Side-chain substitutions in a minibinder against a histidine phosphatase family protein

The starting design was a 65-residue minibinder, modelled against a histidine phosphatase family protein from Bacillota.

Target sequence: MKLFVVRHGETEANLAKRYLGHSDSPLTEAGTTQVRHVATRLKTEGITGIYSSDLARSIASASFLSRNIGIPVIKDSRLRELDFGVFDFMTYVEALNAYPQEVRSWYDDWEHSFPPQGESLSALQQRVHSFLSMLVRKNHKVVALYTHGGVCDLLLSEASGRSFVASQSRPGQCFELLLLPTCQGWQLHSY

Starting binder sequence: MRVLATMTEEEAEKAGYKLEALSPMPYALDENGDGVFLVPVEAENGEILYFLYSPVAKKATLVEL

Modelled complex:
């Protein structure tokens, strides 16, 4: 199965350098232009399924492709951004000033540390892998996935074997992955 | 990693480089233990530029990976 993975377009919160988890922020005009261009690029790729995070910024981004090819958007909460908990809508500097110990323990233990009232990278990985385990069983050849920076960075990291921190995505980025079924589940490869 | 240029956050933004979409995890820590983030930026010509961005120091370093 070929995957077109799309990070939602630039939001006002992204432009302000704010962590954006489950809180909402509208797409900027530039963010709308980004995802309109992606939708035009993907129009001829033979896409038969569109999946999106159920967060409004992701649904809004997916709507351009859905209108272009006449395929409905299937919402799935497993594609949500990392739950930033109390850091949600803070800048890095604001979070560091308010929660210096919690911010530092995040850097010391990536997999198991989490923002107060938020989720760890391991928890995000588990729900994203659950989604891929469901998706690989669907009878699609080409699928579009609309999601967020943390999920995109994870998928890029896993497909390339590069570290998560070296696998940073951009707003409106579209990249291609190969999801292959195996005897034990699936494998993820970059093209 | 090769350093190509060093600028302030303000200089980078004035040049049209959007230092947005910070990762929850830094690429590195500086000498004070503060986060330094790897930020990809699309230039006007479509080229992807990479910045090491320090929000505390308000500095952006253009690098070649």
């Amino acid at each position: 199965m070929k995957l077109f993975v799309v990070r939602h377009g630039e939001t006002e919160a992204n432009l302000a350098k704010r962590y954006l988890g489950h809180s909402d922020s509208p797409l900027t005009e530039a963010g709308t232009t980004q995802v309109r261009h992606v939708a035009t690029r993907l129009k001829t790729e033979g896409i038969t399924g569109i999946y999106s995070s159920d967060l409004a910024r992701s649904i809004a981004s997916a709507s351009f492709l859905s209108r272009n090819i006449g395929i409905p958007v299937i919402k799935d909460s497993r594609l949500r951004e990392l739950d930033f908990g109390v850091f949600d809508f803070m800048t890095y500097v604001e979070a560091l000033n308010a929660y210096p110990q919690e911010v530092r323990s995040w850097y010391d233990d990536w997999e198991h540390s989490f923002p107060p009232q938020g989720e760890s990278l391991s928890a995000l990985q588990q729900r994203v892998h659950s989604f891929l385990s469901m998706l690989v069983r669907k009878n699609h050849k080409v699928v579009a996935l609309y999601t967020h920076g943390g999920v995109c960075d994870l998928l890029l990291s896993e497909a390339s074997g590069r570290s998560f921190v070296a696998s940073q995505s951009r707003p409106g980025q579209c990249f291609e992955l190969l999801l292959l079924p195996t005897c034990q589940g699936w494998q993820l490869h970059s093209y | 990693m090769r350093v190509l240029a060093t600028m302030t956050e303000e200089e980078a933004e004035k040049a049209g480089y959007k230092l947005e979409a910070l990762s929850p995890m830094p690429y590195a820590l500086d000498e004070n233990g503060d986060g330094v983030f790897l930020v990809p930026v699309e230039a006007e010509n479509g080229e992807i530029l990479y910045f090491l961005y320090s929000p505390v120091a308000k500095k952006a370093t253009l690098v070649e990976l």

All structures here were predicted, and each effect on binding was judged by calculation from the modelled interface, without experimental measurement.

The binder met the target with a long loop and several strands. In the loop, Pro24 lay against target Leu82, Phe84 and Trp106, Met25 against Trp110 and Phe164, and Pro26 against Tyr107. Binder Phe37, Pro55 and Val56 gathered around target Tyr92. Salt bridges joined binder Glu13, Lys18 and Asp34 to target Lys17, Glu10 and Arg104, respectively. Each new design was made from, and compared with, the best so far, called the reference.

Design 1. The substitution L22I altered a binder loop position where leucine only grazed target Tyr19 and Tyr92. The design ranked about level with the start, which remained the reference. Isoleucine made just a glancing contact with target Lys17. Moving the branch point of a hydrophobic side chain, without changing its size, apparently did little for the fit.

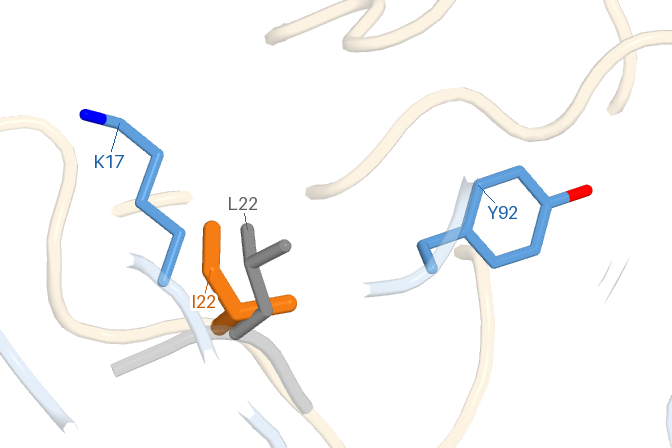
L22I is shown with target Lys17 and Tyr92, with the old side chain gray, the new one orange and target residues blue, as in all the close-ups. Dashes in these pictures mark polar contacts in a single prediction; the discussion ignores those that don't recur across predictions.

Design 2. E9K+L19F changed Glu9 in the binder's first helix and Leu19 in the loop, both of which brushed target Lys17. The pair was strongly disfavored by the calculation and was dropped. The binder could not be placed reliably, so no new contacts could be read. A positive charge near Lys17 or the bulk of phenylalanine may have been responsible, but the effects were not separated.

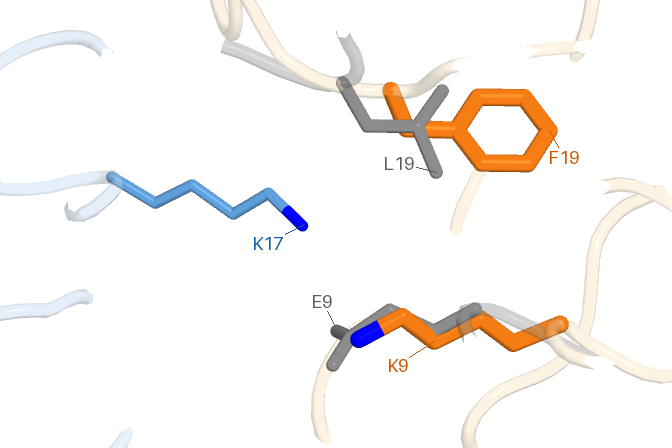
E9K and L19F are shown beside target Lys17.

Design 3. L22T returned to the loop leucine that lay at the fringe of target Tyr19 and Tyr92. The modelled interaction became stronger, and this design became the reference. Thr22 settled against target Lys17, Arg18 and Tyr19. Binder Glu20 lost its close approach to the like-charged target Glu10 and formed a salt bridge with Arg7. Binder Met25 also reached target Val165, although Leu29 lost Tyr107. A smaller, more polar side chain probably let the loop sit better along this polar stretch of the target.

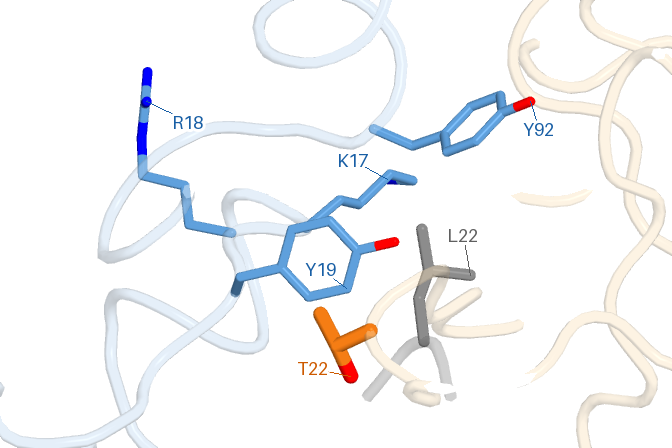
L22T is shown with target Lys17, Arg18, Tyr19 and Tyr92.

Design 4. In P26L+D34F, the binder residues replaced were loop Pro26, which rested on target Tyr107, and Asp34 in the third strand, which formed a salt bridge with Arg104. The design ranked higher, and both substitutions joined L22T in the reference. Leu26 still lay on Tyr107, Phe34 gave up the salt bridge for contact with target Leu96, and binder Ser23 gained a backbone hydrogen bond to Tyr107. Removing the proline ring may have allowed the loop to adjust, while phenylalanine could have covered nonpolar surface. Neither substitution could be credited alone.

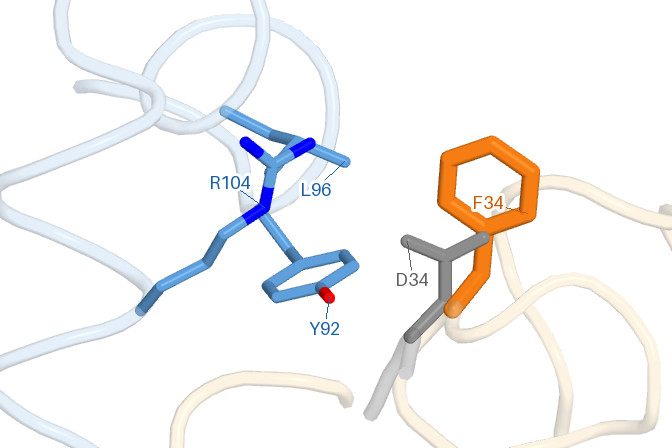
D34F is shown with target Tyr92, Leu96 and Arg104.

Design 5. L19W put tryptophan in place of the binder loop leucine that lightly touched target Lys17. This was predicted to weaken binding, and Leu19 was kept. Trp19 made fuller contact with Lys17, but binder Lys18 no longer lay against target Glu10 and Leu15, and binder Tyr27 lost Val165. The large ring seems to have gained its local contact by disturbing the fit elsewhere.

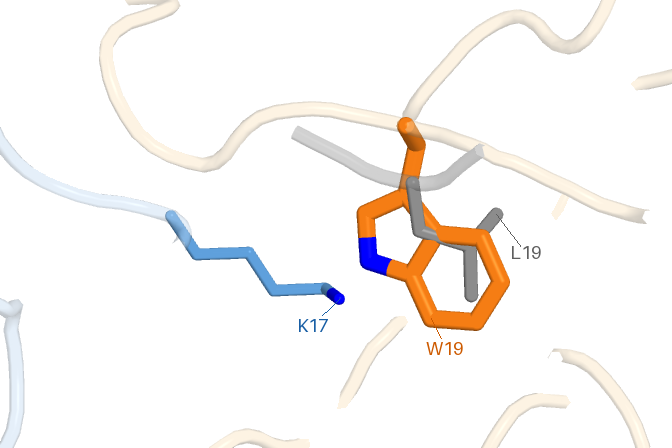
L19W is shown beside target Lys17.

Design 6. F37M+P40T changed two positions in the binder's third strand. Phe37 lay against target Tyr92 and Tyr107, and Pro40 against Gln168 and Arg170. The design ranked far lower and left the reference unchanged. No dependable arrangement of the complex emerged. Flexible methionine may have been a poor replacement for a flat ring meeting tyrosines, and threonine may have altered a backbone shape set by proline. Either or both could have caused the loss.

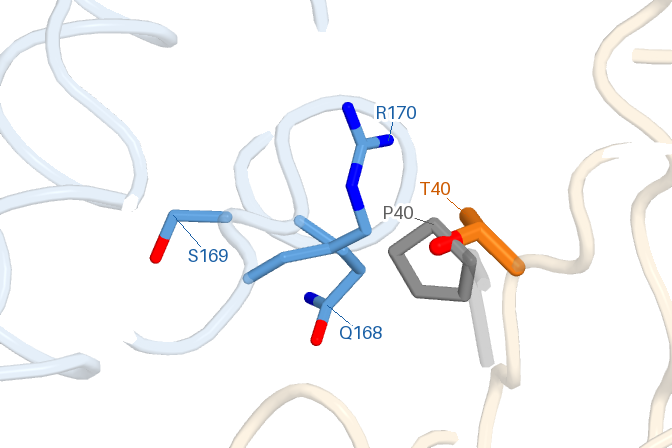
P40T is shown with target Gln168, Ser169 and Arg170.

Design 7. With K18Y, the binder exchanged a loop lysine that lay along target Glu10 and Leu15 and formed a salt bridge with Glu10. The substitution was computed to be unfavorable and was not retained. Tyr18 kept only the Leu15 contact. Binder Glu9 moved against target Lys17, while Pro24 lost Trp106 and Val56 lost Tyr92. Lysine probably suited the site because it offered both a hydrocarbon stem for the leucine and a charged tip for the glutamate, whereas tyrosine supplied no charge.

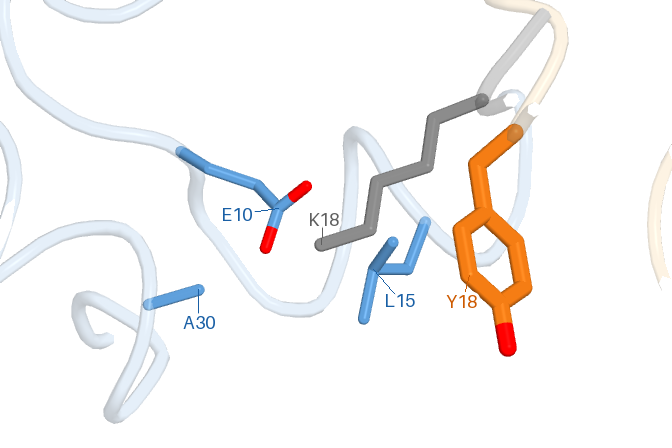
K18Y is shown with target Glu10, Leu15 and Ala30.

Design 8. T22Y+L26W placed aromatic rings at two binder loop positions, where Thr22 contacted target Arg18 and Tyr19, and Leu26 contacted Tyr107. The modelled interaction became much weaker, so both were discarded. Tyr22 merely skimmed Tyr19, whereas Trp26 spread across target Trp106, Tyr107 and Trp110. Binder Pro24 gained target Phe84, but Ser23 lost its backbone hydrogen bond to Tyr107 and Met25 lost Val165. The combined bulk probably displaced the loop, and the wider aromatic contact did not compensate.

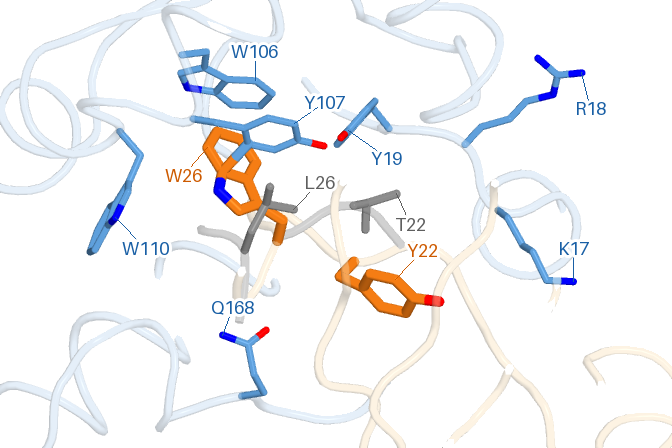
T22Y and L26W are shown with target Lys17, Arg18, Tyr19, Trp106, Tyr107, Trp110 and Gln168.

Design 9. L19V+P55L shortened binder Leu19, at the edge of target Lys17, and replaced Pro55, a binder loop residue resting on Tyr92. A large weakening of binding was predicted, and the reference stood. The model gave no trustworthy placement of the binder. Proline restricts the backbone and may have held its loop against Tyr92, although valine at position 19 could also have contributed.

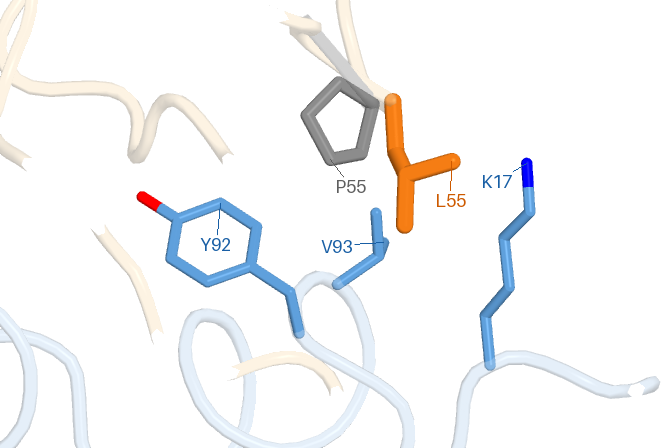
P55L is shown with target Lys17, Tyr92 and Val93.

Design 10. L19N+P55E made the same binder positions polar, replacing the leucine near target Lys17 and the proline on Tyr92. The calculation strongly disfavored this pair, and it was set aside. The position of the binder was again uncertain. Since hydrophobic and polar replacements had fared alike, polarity alone was an unlikely explanation. The particular shape of Leu19, Pro55 or both may have mattered more.

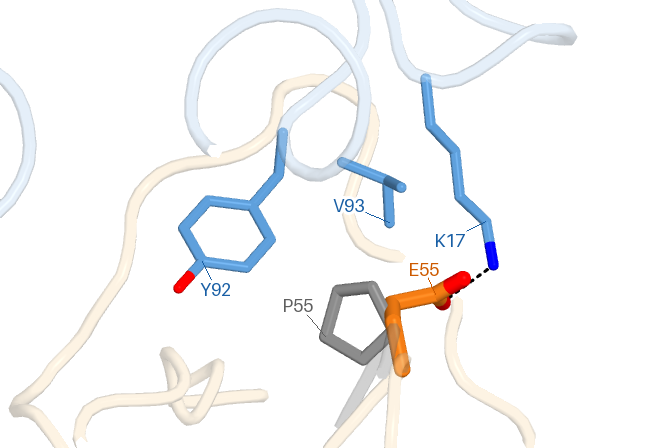
P55E is shown with target Lys17, Tyr92 and Val93.

Design 11. M25V+L29K altered binder Met25, which lay among target Trp110, Phe164 and Val165, and Leu29 in the second strand, which by then had no consistent target contact. The pair was predicted to strengthen binding and was added to the reference. Val25 kept the same hydrophobic partners with a shorter, less flexible side chain. Lys29 formed a salt bridge with target Asp108, although it also came near the like-charged Arg104. The new charge pair was a plausible source of the gain, but its share could not be separated from that of valine.

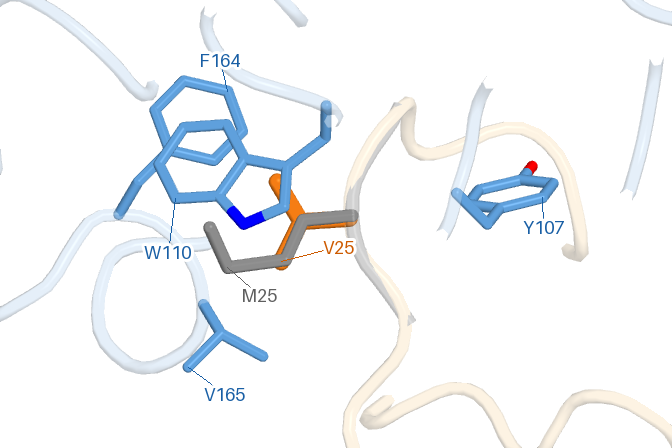
M25V is shown with target Tyr107, Trp110, Phe164 and Val165.

Design 12. T22L restored the original leucine to the binder loop, where threonine lay against target Arg18 and Tyr19. The design ranked lower, so Thr22 stayed. Leu22 contacted both residues and Lys17 as well, and the contacts alone therefore did not explain the decline. The result agreed with design 3, however, and suggested that threonine's small size or polarity remained useful after the other substitutions.

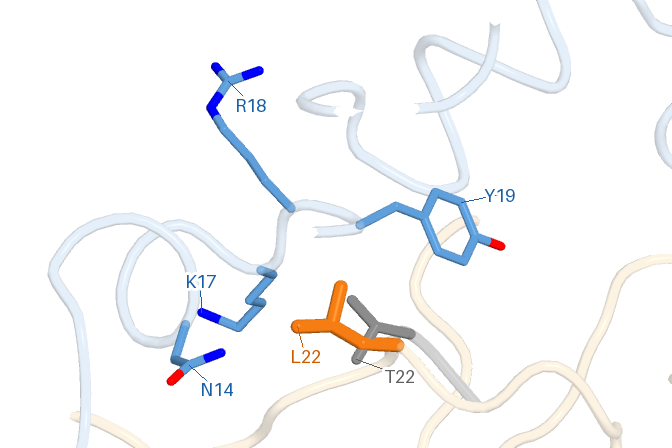
T22L is shown with target Asn14, Lys17, Arg18 and Tyr19.

Design 13. E9W replaced the glutamate in the binder's first helix that just reached target Lys17. The modelled interaction weakened, and the substitution was not carried forward. Trp9 lay more fully against Lys17, with no contacts lost elsewhere. The cause was unclear, though removing a negative charge near the lysine may have cost more than the ring provided.

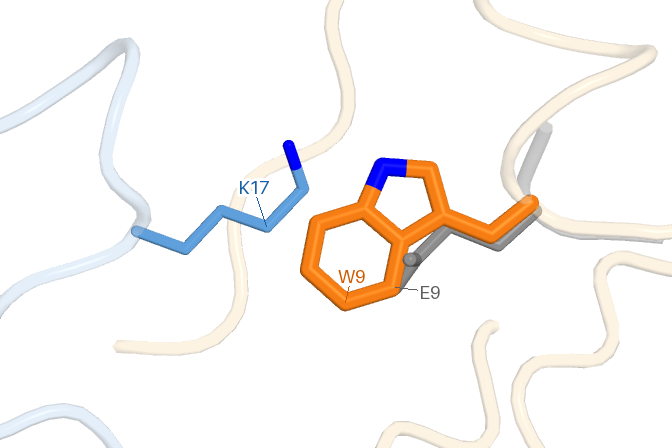
E9W is shown beside target Lys17.

Design 14. V25N+F37D introduced polar side chains at binder Val25, which contacted target Trp110, Phe164 and Val165, and at Phe37, which contacted Tyr92 and Tyr107. The combination was computed to be highly unfavorable, and the reference was kept. No reliable binding geometry was found. Burying an amide or a carboxylate without suitable partners costs favorable interactions with water, which could have penalized either site.

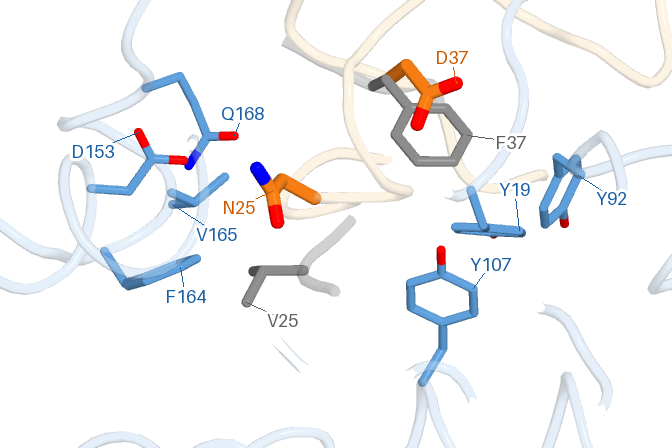
V25N and F37D are laid onto the reference's pose, with target Tyr19, Tyr92, Tyr107, Asp153, Phe164, Val165 and Gln168.

Design 15. K18R+P55G exchanged binder Lys18, which met target Glu10 and Leu15, and Pro55, which rested on Tyr92. This design ranked below the reference and was not adopted. Arg18 preserved the lysine's contacts, including the Glu10 salt bridge, and binder Thr22 gained target Lys17. Gly55 lost Tyr92 and only brushed Val93. The missing proline ring was thus the likelier cause, though arginine was never tested alone.

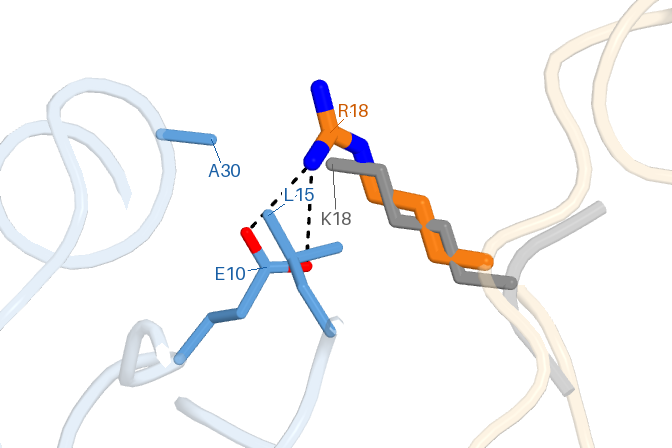
K18R is shown with target Glu10, Leu15 and Ala30.

Design 16. S23D+L26P changed binder Ser23, which hydrogen-bonded to target Gln168 and through the backbone to Tyr107, and returned proline to position 26, where leucine lay on Tyr107. Predicted binding weakened sharply, and neither substitution was kept. Asp23 still touched Gln168, but lost the hydrogen bonds and sat near the negatively charged target Asp153. Pro26 retained Tyr107. Binder Phe37 lost Tyr107, while Tyr27, Lys29 and Leu38 gained target Ala166, Tyr107 and Gln168, respectively. Charge repulsion and lost hydrogen bonding offered a likely explanation, with proline possibly adding to the cost.

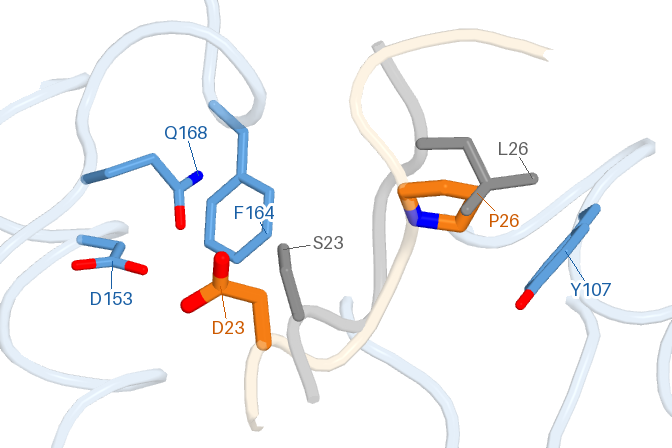
S23D and L26P are shown with target Tyr107, Asp153, Phe164 and Gln168.

Design 17. V25K+P55W replaced binder Val25, set among target Trp110, Phe164 and Val165, together with Pro55 on Tyr92. The design ranked far below the reference, which was retained. The prediction did not settle on a credible complex. Lysine would have brought charge into a hydrophobic patch, and tryptophan would have added bulk where proline had fitted, so either might have disrupted the interface.

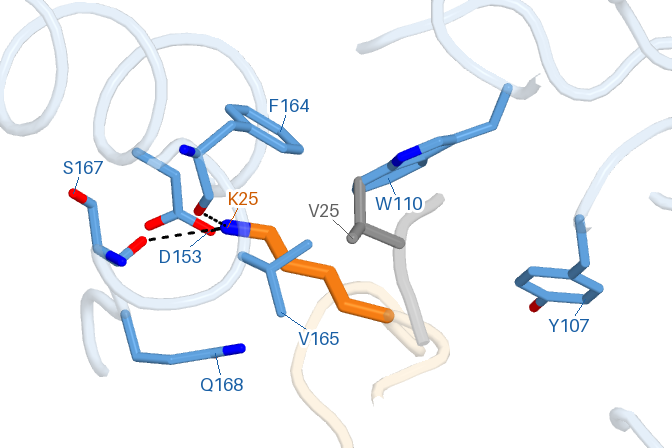
V25K is shown with target Tyr107, Trp110, Asp153, Phe164, Val165, Ser167 and Gln168.

The best design overall was design 11, which carried L22T+M25V+P26L+L29K+D34F. It ranked far above the start, and its interface was predicted with confidence.

Final binder sequence: MRVLATMTEEEAEKAGYKLEATSPVLYAKDENGFGVFLVPVEAENGEILYFLYSPVAKKATLVEL

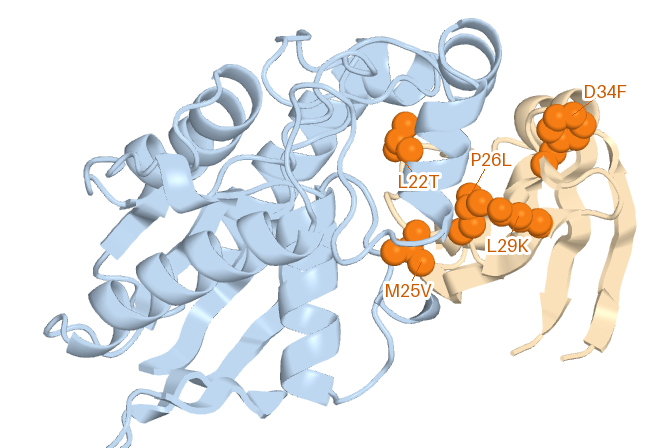
The whole final complex is shown with the target pale blue, the binder pale orange and the side chains that differ from the start as orange spheres.

The predictions favored a binder that laid compact nonpolar side chains on the target's aromatic surface. Binder Pro24 met target Leu82, Trp106 and Phe164, Val25 met Trp110, Phe164 and Val165, and Leu26 met Tyr107. The ring of binder Phe37 spanned target Tyr92 and Tyr107, Pro55 rested on Tyr92, Phe34 covered Leu96, and Pro40 lay against Gln168 and Arg170. Most of these positions were varied only in pairs, and Pro24 not at all, so their individual importance remained uncertain.

Around this core, the calculations favored small polar residues and matched charges. Binder Thr22, beside target Arg18 and Tyr19, had the clearest support, and neutral Ser23 hydrogen-bonded to Tyr107 and Gln168. Positive side chains at binder positions 18 and 29 paired with target Glu10 and Asp108, while binder Glu13 and Glu20 paired with Lys17 and Arg7. The predictions argued against tryptophan beside target Lys17 and against removing the charge at binder position 18. On the less direct evidence of paired substitutions, they also disfavored large rings at binder positions 22 and 26, an acid at 23 near target Asp153, polar or charged groups at 25 and 37, and any of the tested replacements for Pro55.